Designing an antibody against 6-carboxy-5,6,7,8-tetrahydropterin synthase

Bacterial target: MPKWIVSKSIEIDASHIVEGYNGPCARLHGHRWRIEASIIVEKLNEIGIGIDFSEIKQKLENLNLDHQHLNDIISPATAESLAKYIFDTLKQQGLNVLKVTVWETPNNKIEYSDD

Starting antibody Fv: VH: QVQLTESGPGLVAPSQSLSITCTVSGFSLTGYAVHWVRQPPGKGLEWLVVIYPNDNKHYNSALKSRLSISKDNSKSQVFLKMNSLQTDDTAMYYCARLYRNDYWGQGTTLTVSS VL: DIELTQSPATLSVTPGDSVSLSCRASQSIDDLLHWYQQKSHESPRLLIKYATTLESGIPSRFSGSGSGTDFTLSINSVETEDFGMYFCQQGFNLPKTFGGGTKLEIK

Predicted structure:
């Protein structure tokens, strides 16, 4: 069956601490994160649109991750946990989520999917 | 609207166990961590434990051997247990959501007395 | 554990006075310091988050400043409803910790 994948990203500024076995040296890290949701669409509307990019953007922004300390939302406060948290949240809101992609830095990304 | 409500036994004898329940509404336990904080009469606030959406838990190390936390997402309930109660465990016990906007329950009083 | 030391322990003031409450952390916590008000027989109420950000619904006479280890809550022109306990709380690391509190009372 044909399908479309509609993706939209936002950027957030958020801090996190990732604690290790060996250290009282947990350090606060502030990053500009990029967060992308990829949504599976099987039907288009009358003007040929499956899901509006602005709807995906709004749902990502409504997570209210910007200017937050991620340790207050997820544990451990890693890119992997963040990707899963976003995926699960959007799926619970009724979106047919293919995957969530999180860039902790411009060159480092994590993708989460449950298939 | 977000609401948290604690319910517990009120009075417990020393050496016994505490079980208190936090019932939440207006948000899902799959999206927010829930904390427990206590306050002895006339004293300050002491953080006890947090349970995260993914069921990860972190305990106040001074109390870790006596504390456990769990939740039931479908019932919107968080459960706190504390073993080996002593009189200095007498306090108001609060559950709270401390992310985005702050929400605290009204608290439930525990008195540990023979 | 990160210790928070609040001073003074008690402030006695007349409505209309302006006051400052101090909170000192035992290590740098950047701006991850929050201020709470607690009135008799009530749950804590968040006033200021991230050292300086006023929580929605909190009067503008409240303000916060500082970063690192030294933080200040200021109340410009105290009103009768402001009397009660004030606690700082660090959100930097677990366990979350609170200061011992400052009691604001009527002179």
């Amino acid at each position: 069956m044909p399908k479309w994948i509609v993706s939209k990203s936002i950027e957030i500024d958020a801090s996190h601490i990732v604690e290790g076995y060996n250290g009282p040296c947990a350090r606060l890290h502030g990053h500009r994160w990029r967060i992308e949701a990829s949504i599976i669409v099987e039907k288009l509307n009358e003007i040929g649109i499956g899901i509006d990019f602005s709807e995906i953007k709004q749902k990502l922004e409504n997570l209210n991750l910007d200017h937050q300390h991620l340790n207050d939302i997820i544990s451990p406060a890693t890119a992997e946990s963040l990707a899963k948290y976003i995926f699960d949240t959007l799926k619970q809101q009724g979106l047919n989520v293919l995957k969530v992609t999180v860039w902790e830095t411009p060159n480092n990304k994590i993708e989460y999917s449950d298939d | 609207q977000v609401q948290l409500t604690e319910s517990g036994p009120g009075l417990v004898a020393p050496s016994q166990s505490l079980s208190i329940t936090c019932t939440v509404s207006g948000f899902s336990l799959t999206g927010y961590a829930v904390h427990w904080v206590r306050q002895p009469p006339g004293k300050g606030l002491e953080w006890l434990v947090v349970i995260y959406p993914n069921d990860n838990k972190h305990y106040n190390s001074a109390l870790k051997s006596r504390l456990s936390i769990s939740k039931d997402n479908s019932k919107s309930q968080v459960f706190l247990k504390m073993n080996s109660l002593q009189t200095d465990d007498t306090a108001m016990y609060y559950c709270a959501r401390l992310y985005r906007n702050d929400y605290w329950g009204q608290g439930t009083t525990l008195t540990v007395s023979s | 554990d990160i210790e928070l030391t609040q001073s003074p322990a008690t402030l006695s003031v007349t409505p209309g006075d302006s006051v400052s409450l101090s909170c000192r952390a035992s290590q740098s916590i950047d701006d991850l310091l929050h201020w709470y008000q607690q009135k008799s027989h009530e749950s804590p109420r968040l006033l200021i988050k991230y050292a300086t950000t006023l929580e929605s619904g909190i009067p503008s006479r409240f303000s916060g400043s500082g970063s690192g280890t030294d933080f200040t809550l200021s109340i410009n022109s105290v009103e009768t409803e402001d009397f009660g306990m004030y606690f700082c709380q660090q959100g930097f690391n677990l366990p979350k910790t609170f200061g011992g509190g400052t009691k604001l009372e009527i002179k």

The heavy chain initially meets the target's Asn71–Ser75 stretch, with Asn64, Tyr85 and Gln92 nearby, while the light chain covers Ile17, Leu28 and His69. Antibody residues are marked VH or VL, and unmarked residues belong to the target. Numbering is sequential along each chain. All structures and outcomes here are computed, not measured.

1. Problem: What does VH Ser28→Thr do in CDR-H1? Solution: It is predicted to be neutral. Neither side chain holds a steady contact with the target, so the added methyl group probably has nothing to act on.

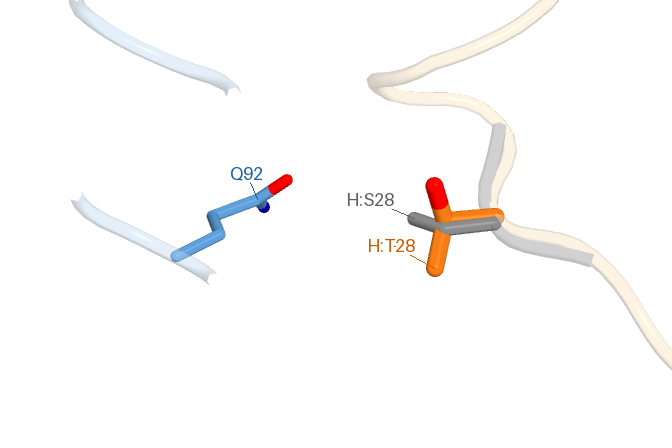
VH Ser28→Thr near Gln92, with the old side chain gray, the new one orange and target residues blue. Only one of the repeated predictions is pictured each time, with dashes for its possible hydrogen bonds; the text goes by what most predictions agree on, which may be fewer bonds.

2. Problem: How does VH Arg100→Glu/VL Gly91→Arg, in the two CDR3 loops, fare? Solution: It ranks about level with the start. VH Glu100 keeps the packing on Asn64 and adds a hydrogen bond to it, while VL Arg91 makes a backbone bond to His69, which glycine only grazed. Extra bonds need not raise the rank.

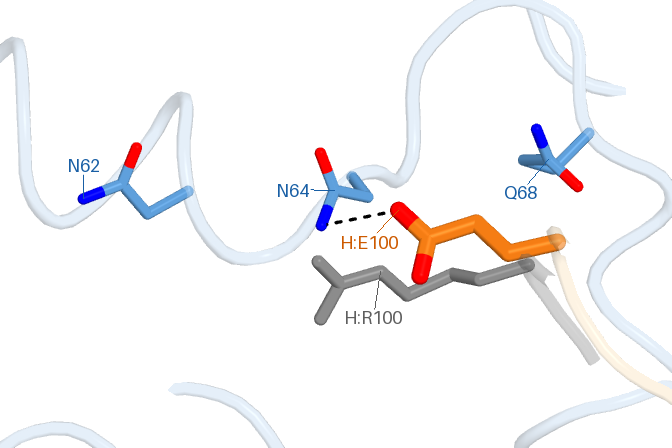
VH Arg100→Glu beside Asn62, Asn64 and Gln68.

3. Problem: What follows from VH Ala33→Lys/VH Asn54→Tyr, in CDR-H1 and CDR-H2? Solution: The variant ranks far lower, and no reliable complex emerges. Originally VH Ala33 brushes Asp72 and VH Asn54 bonds to the Ser75 backbone. Both replacements are larger, so crowding is plausible, but neither can be singled out.

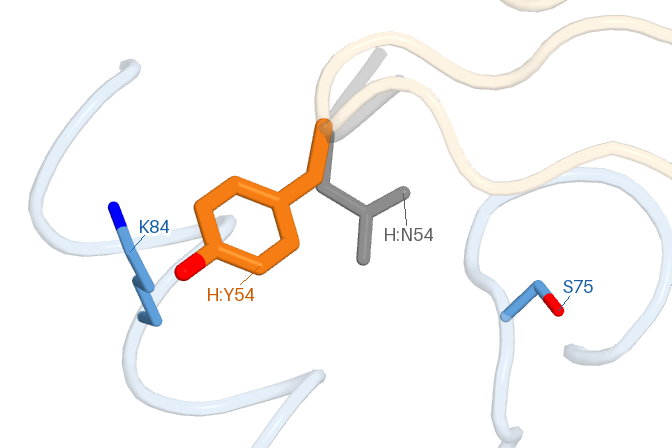
VH Asn54→Tyr laid onto the earlier pose, near Ser75 and Lys84.

4. Problem: And VH Ser28→Ala/VH Asn54→Glu, in the same loops? Solution: The ranking is essentially unchanged. VH position 28 still has no steady partner. VH Glu54 trades the Ser75 backbone bond for a salt bridge with Lys84, but nearby Asp88 may repel it enough to cancel the gain.

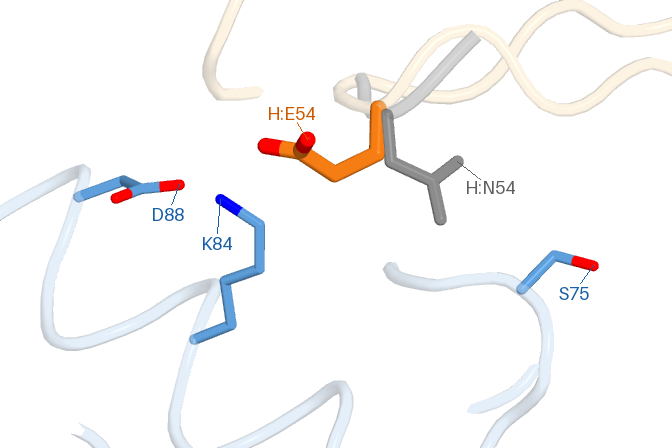
VH Asn54→Glu with Ser75, Lys84 and Asp88.

5. Problem: What happens with VL Leu32→Thr/VL Lys96→Asn, in CDR-L1 and CDR-L3? Solution: The modelled interface deteriorates sharply, leaving no trustworthy pose. VL Leu32 had packed on Leu28 and His69, and VL Lys96 had formed a salt bridge with Asp72. Losing hydrophobic reach, charge or both could be responsible.

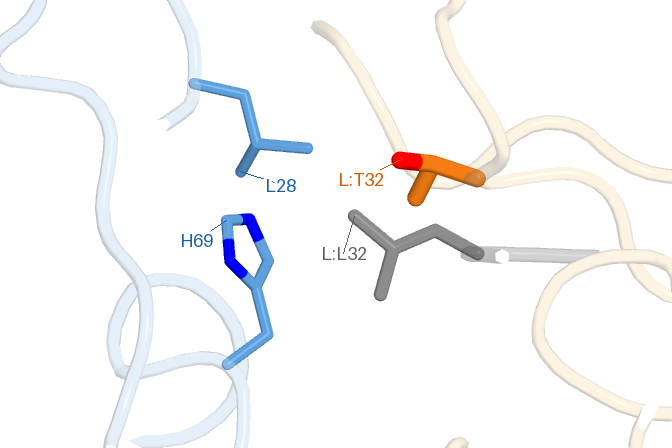
VL Leu32→Thr beside Leu28 and His69.

6. Problem: How does VH Tyr52→Trp/VL Gly91→Ser, in CDR-H2 and CDR-L3, compare? Solution: It ranks far lower, with its placement uncertain. VH Tyr52 lies on Ile73, Ile74 and Ser75 and bonds to the Asn71 backbone. Tryptophan's wider ring may fit poorly there, although the VL serine could also contribute.

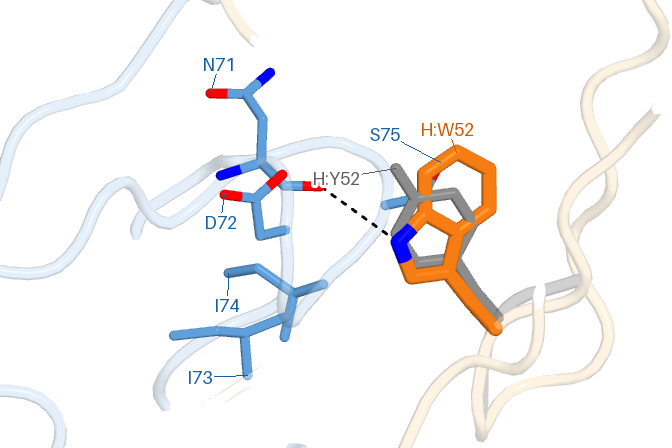
VH Tyr52→Trp against the Asn71–Ser75 stretch.

7. Problem: What comes of VH Thr30→Ile/VH Pro53→Ala, in CDR-H1 and CDR-H2? Solution: This variant ranks higher and becomes the best design so far. In place of threonine's hydrogen bond to Gln92, VH Ile30 packs on Thr89 and Gln92 and bonds through its backbone to Tyr85. VH Ala53 packs on Ile73 and Tyr85, which proline only skimmed. It also forms a backbone-to-backbone bond with Ile73, plausibly using the amide hydrogen that proline lacks. The pose shifts: VH Asn54 gains packing on Ile74 and VH Arg100 bonds to the Leu63 and Asn64 backbones, while VH Gly31, VH Tyr52 and VH His58 lose hydrogen bonds. Both substitutions are carried forward, their separate effects unknown.

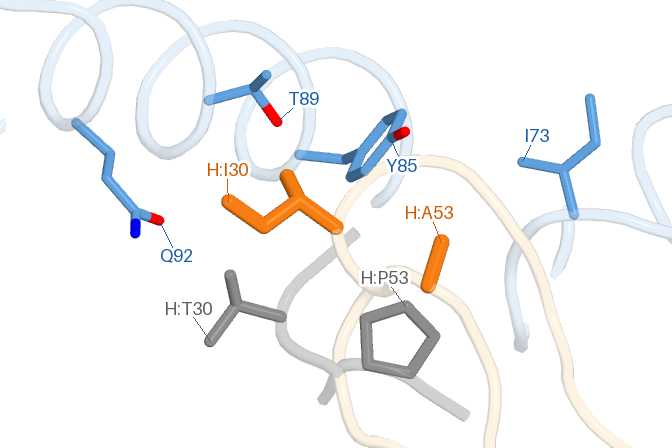
VH Thr30→Ile/VH Pro53→Ala with Ile73, Tyr85, Thr89 and Gln92.

8. Problem: What is the effect of VH Asn54→Pro/VL Asn93→Ile, in CDR-H2 and CDR-L3? Solution: It is predicted to be strongly deleterious. VH Pro54 gives up the packing on Ile74 and Tyr85 and the Ser75 bond, and VL Ile93 loses a faint touch on Glu19. The backbone bonds of VH Ile30 and VH Ala53 vanish as older contacts return, suggesting a slide toward the starting pose.

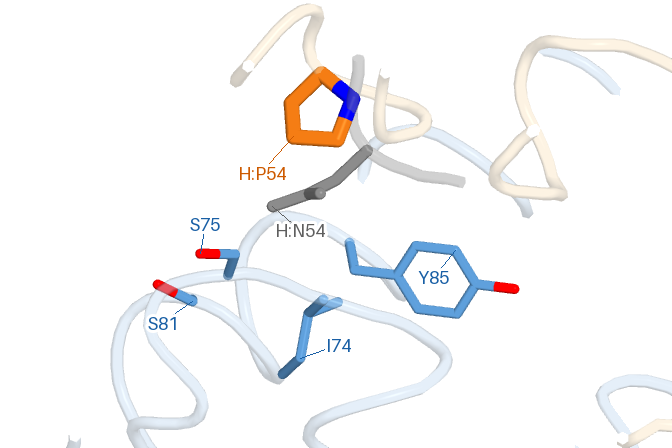
VH Asn54→Pro near Ile74, Ser75, Ser81 and Tyr85.

9. Problem: What does VH Tyr52→Arg do by itself? Solution: It ranks far lower, and the complex cannot be modelled with confidence. This isolates the position: a flexible, charged chain seems a poor substitute for the flat ring covering Ile73, Ile74 and Ser75.

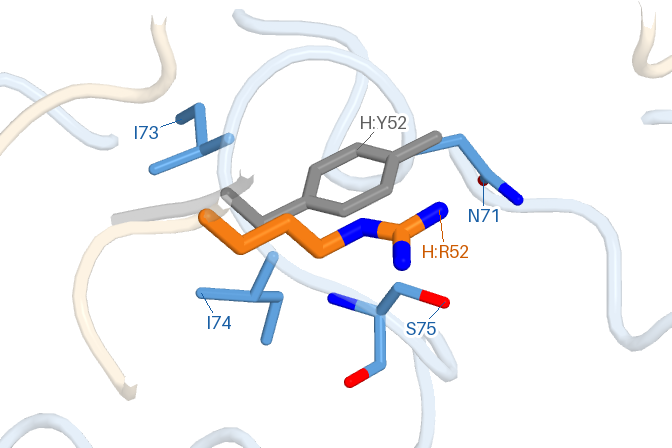
VH Tyr52→Arg laid onto the earlier pose, beside Asn71, Ile73, Ile74 and Ser75.

10. Problem: How does VH Tyr99→Ile/VL Phe92→Trp, in the CDR3 loops, perform? Solution: The modelled interface deteriorates greatly. VH Ile99 still packs on Asp72, and VL Trp92 adds Leu28 to the existing Ile17 contact. The damage may lie farther away, where VH Ile30 loses Tyr85 and Thr89 and VH Tyr52 leaves Ile73.

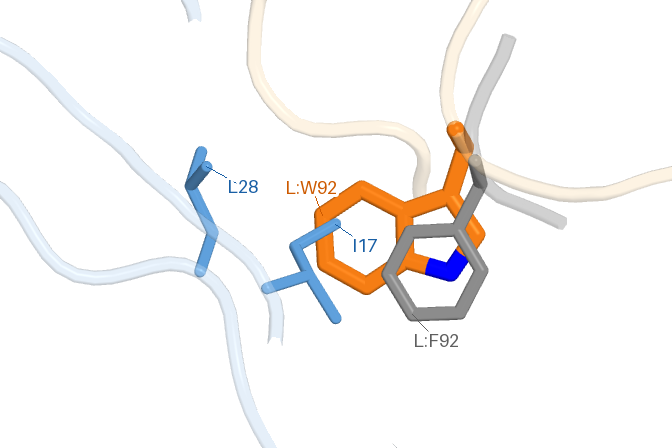
VL Phe92→Trp with Ile17 and Leu28.

11. Problem: What about VH Gly31→Ser alone, in CDR-H1? Solution: It ranks far below the best design so far. Glycine only grazes Ile73 and Tyr85, whereas serine makes a backbone bond to Tyr85. VH Ile30 loses its own Tyr85 bond and its Thr89 packing, and VH Ala53 stops packing on Ile73. New contacts from VH Arg100 apparently cannot make up for this.

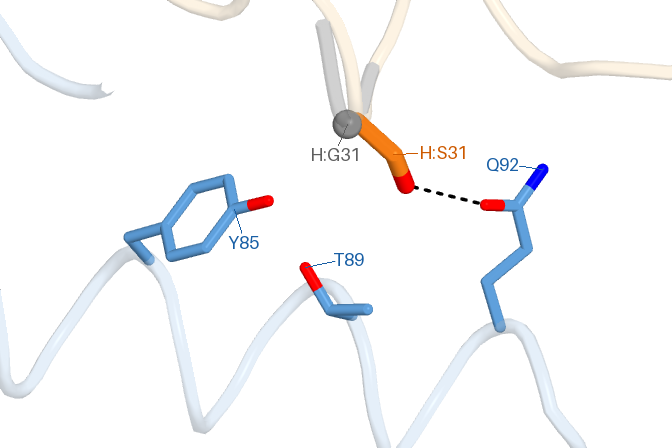
VH Gly31→Ser near Tyr85, Thr89 and Gln92, with the old binder laid onto the new pose.

12. Problem: Where does VH Ala33→Gly/VL Leu32→Met, in the CDR1 loops, land? Solution: It ranks much lower. VH position 33 remains in slight contact with Asp72 and Ile73, while VL Met32 keeps His69 but loses Leu28. Leucine's branched shape may suit that patch better, or glycine may loosen the VH loop.

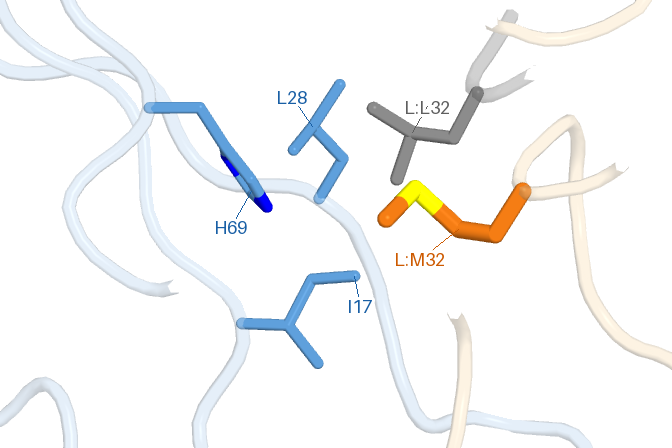
VL Leu32→Met beside Ile17, Leu28 and His69.

13. Problem: What results from VH Ile30→Val/VH Tyr52→Val? Solution: The pair is predicted to be highly deleterious, with no dependable pose. Valine offers less surface both toward Thr89 and Gln92 and along Ile73–Ser75. Every replacement of VH Tyr52 has unsettled the complex, making that substitution the likelier cause.

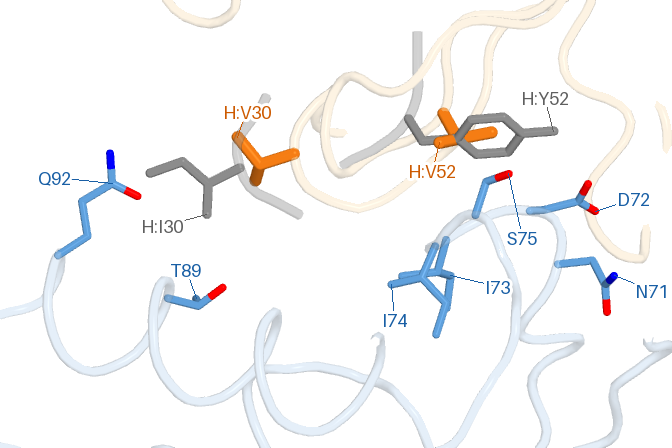
VH Ile30→Val/VH Tyr52→Val with Asn71–Ser75, Thr89 and Gln92.

14. Problem: How does VH Gly31→Ile/VH Arg100→Thr rank? Solution: It is roughly level with the best design so far, which stays in place. VH Thr100 gives up arginine's bonds to the Leu63 and Asn64 backbones and its packing on Ile73. New packing of VH Ile31 on Leu63, and a bond from VH Tyr32 to Asn64, may compensate. Size alone therefore seems not to explain the serine result at VH position 31.

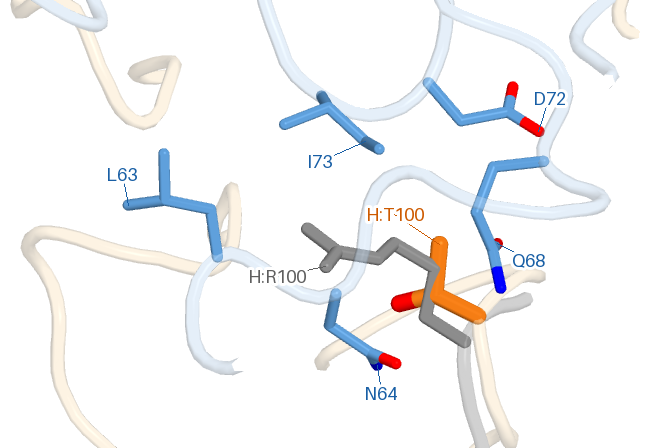
VH Arg100→Thr near Leu63, Asn64, Gln68, Asp72 and Ile73.

15. Problem: What about VH Gly31→Ile/VH Asn54→Tyr? Solution: This combination ranks far lower. VH Tyr54 packs on Lys84, abandoning Ile74, Ser75 and Tyr85. VH Ile31 takes over Tyr85 and Thr89 from VH Ile30, and VH Ala53 loses its Ile73 bond. Since the same isoleucine appears in a neutral variant, tyrosine is the stronger suspect, though neither is isolated.

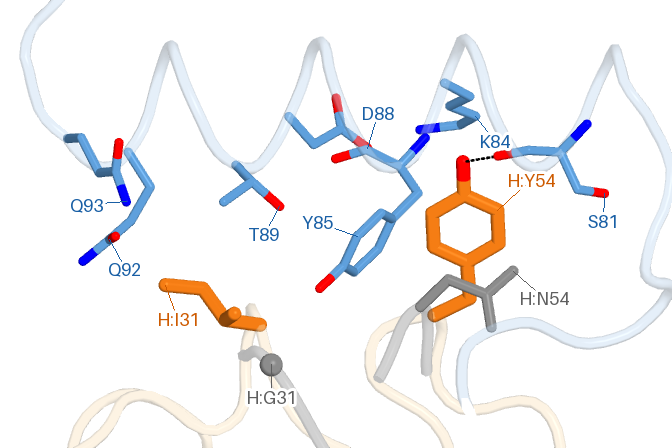
VH Gly31→Ile/VH Asn54→Tyr near Lys84, Tyr85, Asp88, Thr89 and Gln92.

16. Problem: What does VL Tyr50→Arg/VL Leu94→Ser, in CDR-L2 and CDR-L3, bring? Solution: The modelled interface improves, and both substitutions are kept. VL Tyr50 packed on His69 and bonded to Asp72, while the long arginine reaches Ser15 for a hydrogen bond. VL position 94 only brushes Glu19 either way, so serine may suit a largely uncovered spot. VH His58 regains its Ser75 bond, and VH Ile30 leaves Gln92. Credit cannot be divided between the two.

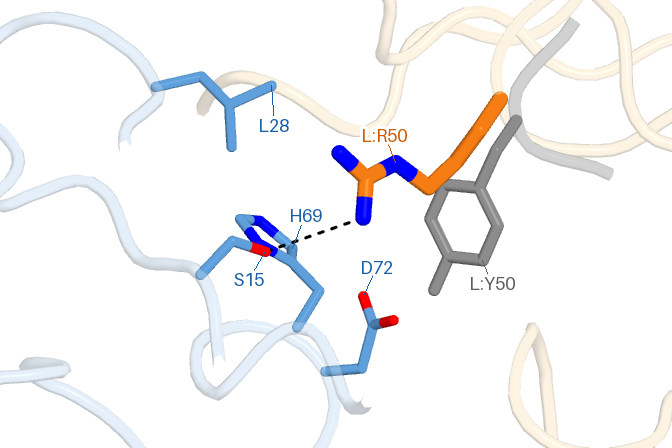
VL Tyr50→Arg with Ser15, Leu28, His69 and Asp72.

17. Problem: What difference does VL Asp31→Glu make in CDR-L1? Solution: It is predicted to be beneficial and is carried forward. Aspartate hardly reaches Leu28, whereas glutamate packs on it, and VL Ser28 gains a backbone bond to Arg27. With the charge unchanged, the extra methylene group is the probable reason.

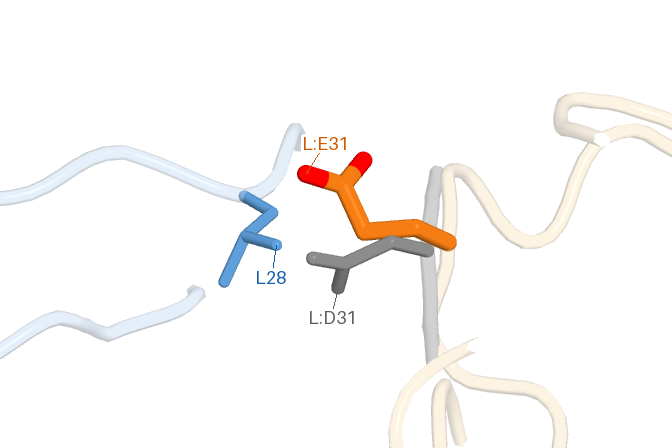
VL Asp31→Glu beside Leu28.

18. Problem: How does VH Gly31→Leu/VH Arg100→Glu fare? Solution: It is predicted to be neutral and is not kept. VH Glu100 merely skims His67 and Gln68, dropping arginine's bonds to Asn64 and Gln68 and its packing on Gln68, Asp72 and Ile73. VH Leu31 packs on Leu63, perhaps offsetting the loss as isoleucine seemed to.

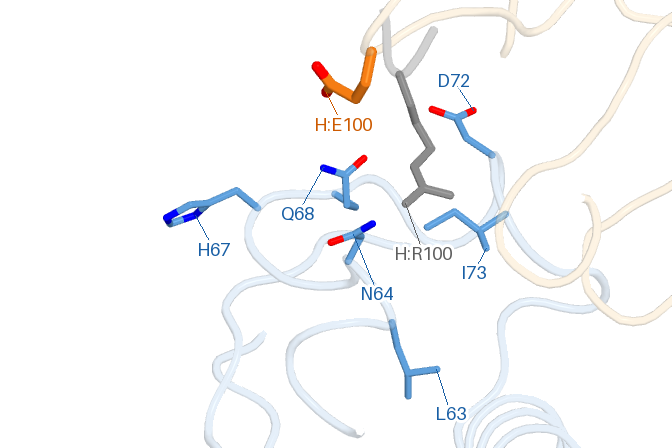
VH Arg100→Glu near Leu63, Asn64, His67, Gln68, Asp72 and Ile73.

The best design overall is variant 17, which combines VH Thr30→Ile/VH Pro53→Ala with VL Asp31→Glu/VL Tyr50→Arg/VL Leu94→Ser. It ranks far higher than the start, and its interface is predicted with confidence.

Final design: VH: QVQLTESGPGLVAPSQSLSITCTVSGFSLIGYAVHWVRQPPGKGLEWLVVIYANDNKHYNSALKSRLSISKDNSKSQVFLKMNSLQTDDTAMYYCARLYRNDYWGQGTTLTVSS VL: DIELTQSPATLSVTPGDSVSLSCRASQSIDELLHWYQQKSHESPRLLIKRATTLESGIPSRFSGSGSGTDFTLSINSVETEDFGMYFCQQGFNSPKTFGGGTKLEIK

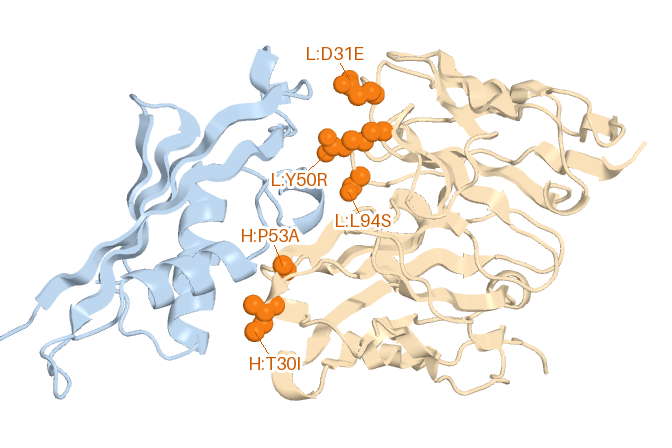
The final complex, target pale blue and antibody pale orange, with side chains that differ from the start as orange spheres.

On the heavy chain, the predictions favor tyrosine at VH 52 over Ile73–Ser75, and alanine at VH 53 with its backbone free to bond to Ile73. Hydrophobic VH Ile30 fits against Thr89 while bonding to Tyr85, and polar VH Asn54, VH Asn56 and VH His58 hold Ser75. VH Arg100 makes many contacts but appears replaceable when paired with other substitutions.

On the light chain, they favor covering Ile17, Leu28 and His69 with nonpolar surface from VL Leu32, VL Phe92 and the longer VL Glu31. VL Asp30 supplies a negative charge for Arg27, and VL Arg50 ends up packed on His69.

The predictions argue against replacing VH Tyr52, against serine at VH 31 and, less certainly, against tyrosine or proline at VH 54 and replacements for VL Leu32. Be wary of any new contact that comes at the cost of VH Ile30's hold on Tyr85 and Thr89, since every variant that makes that trade ranks far lower.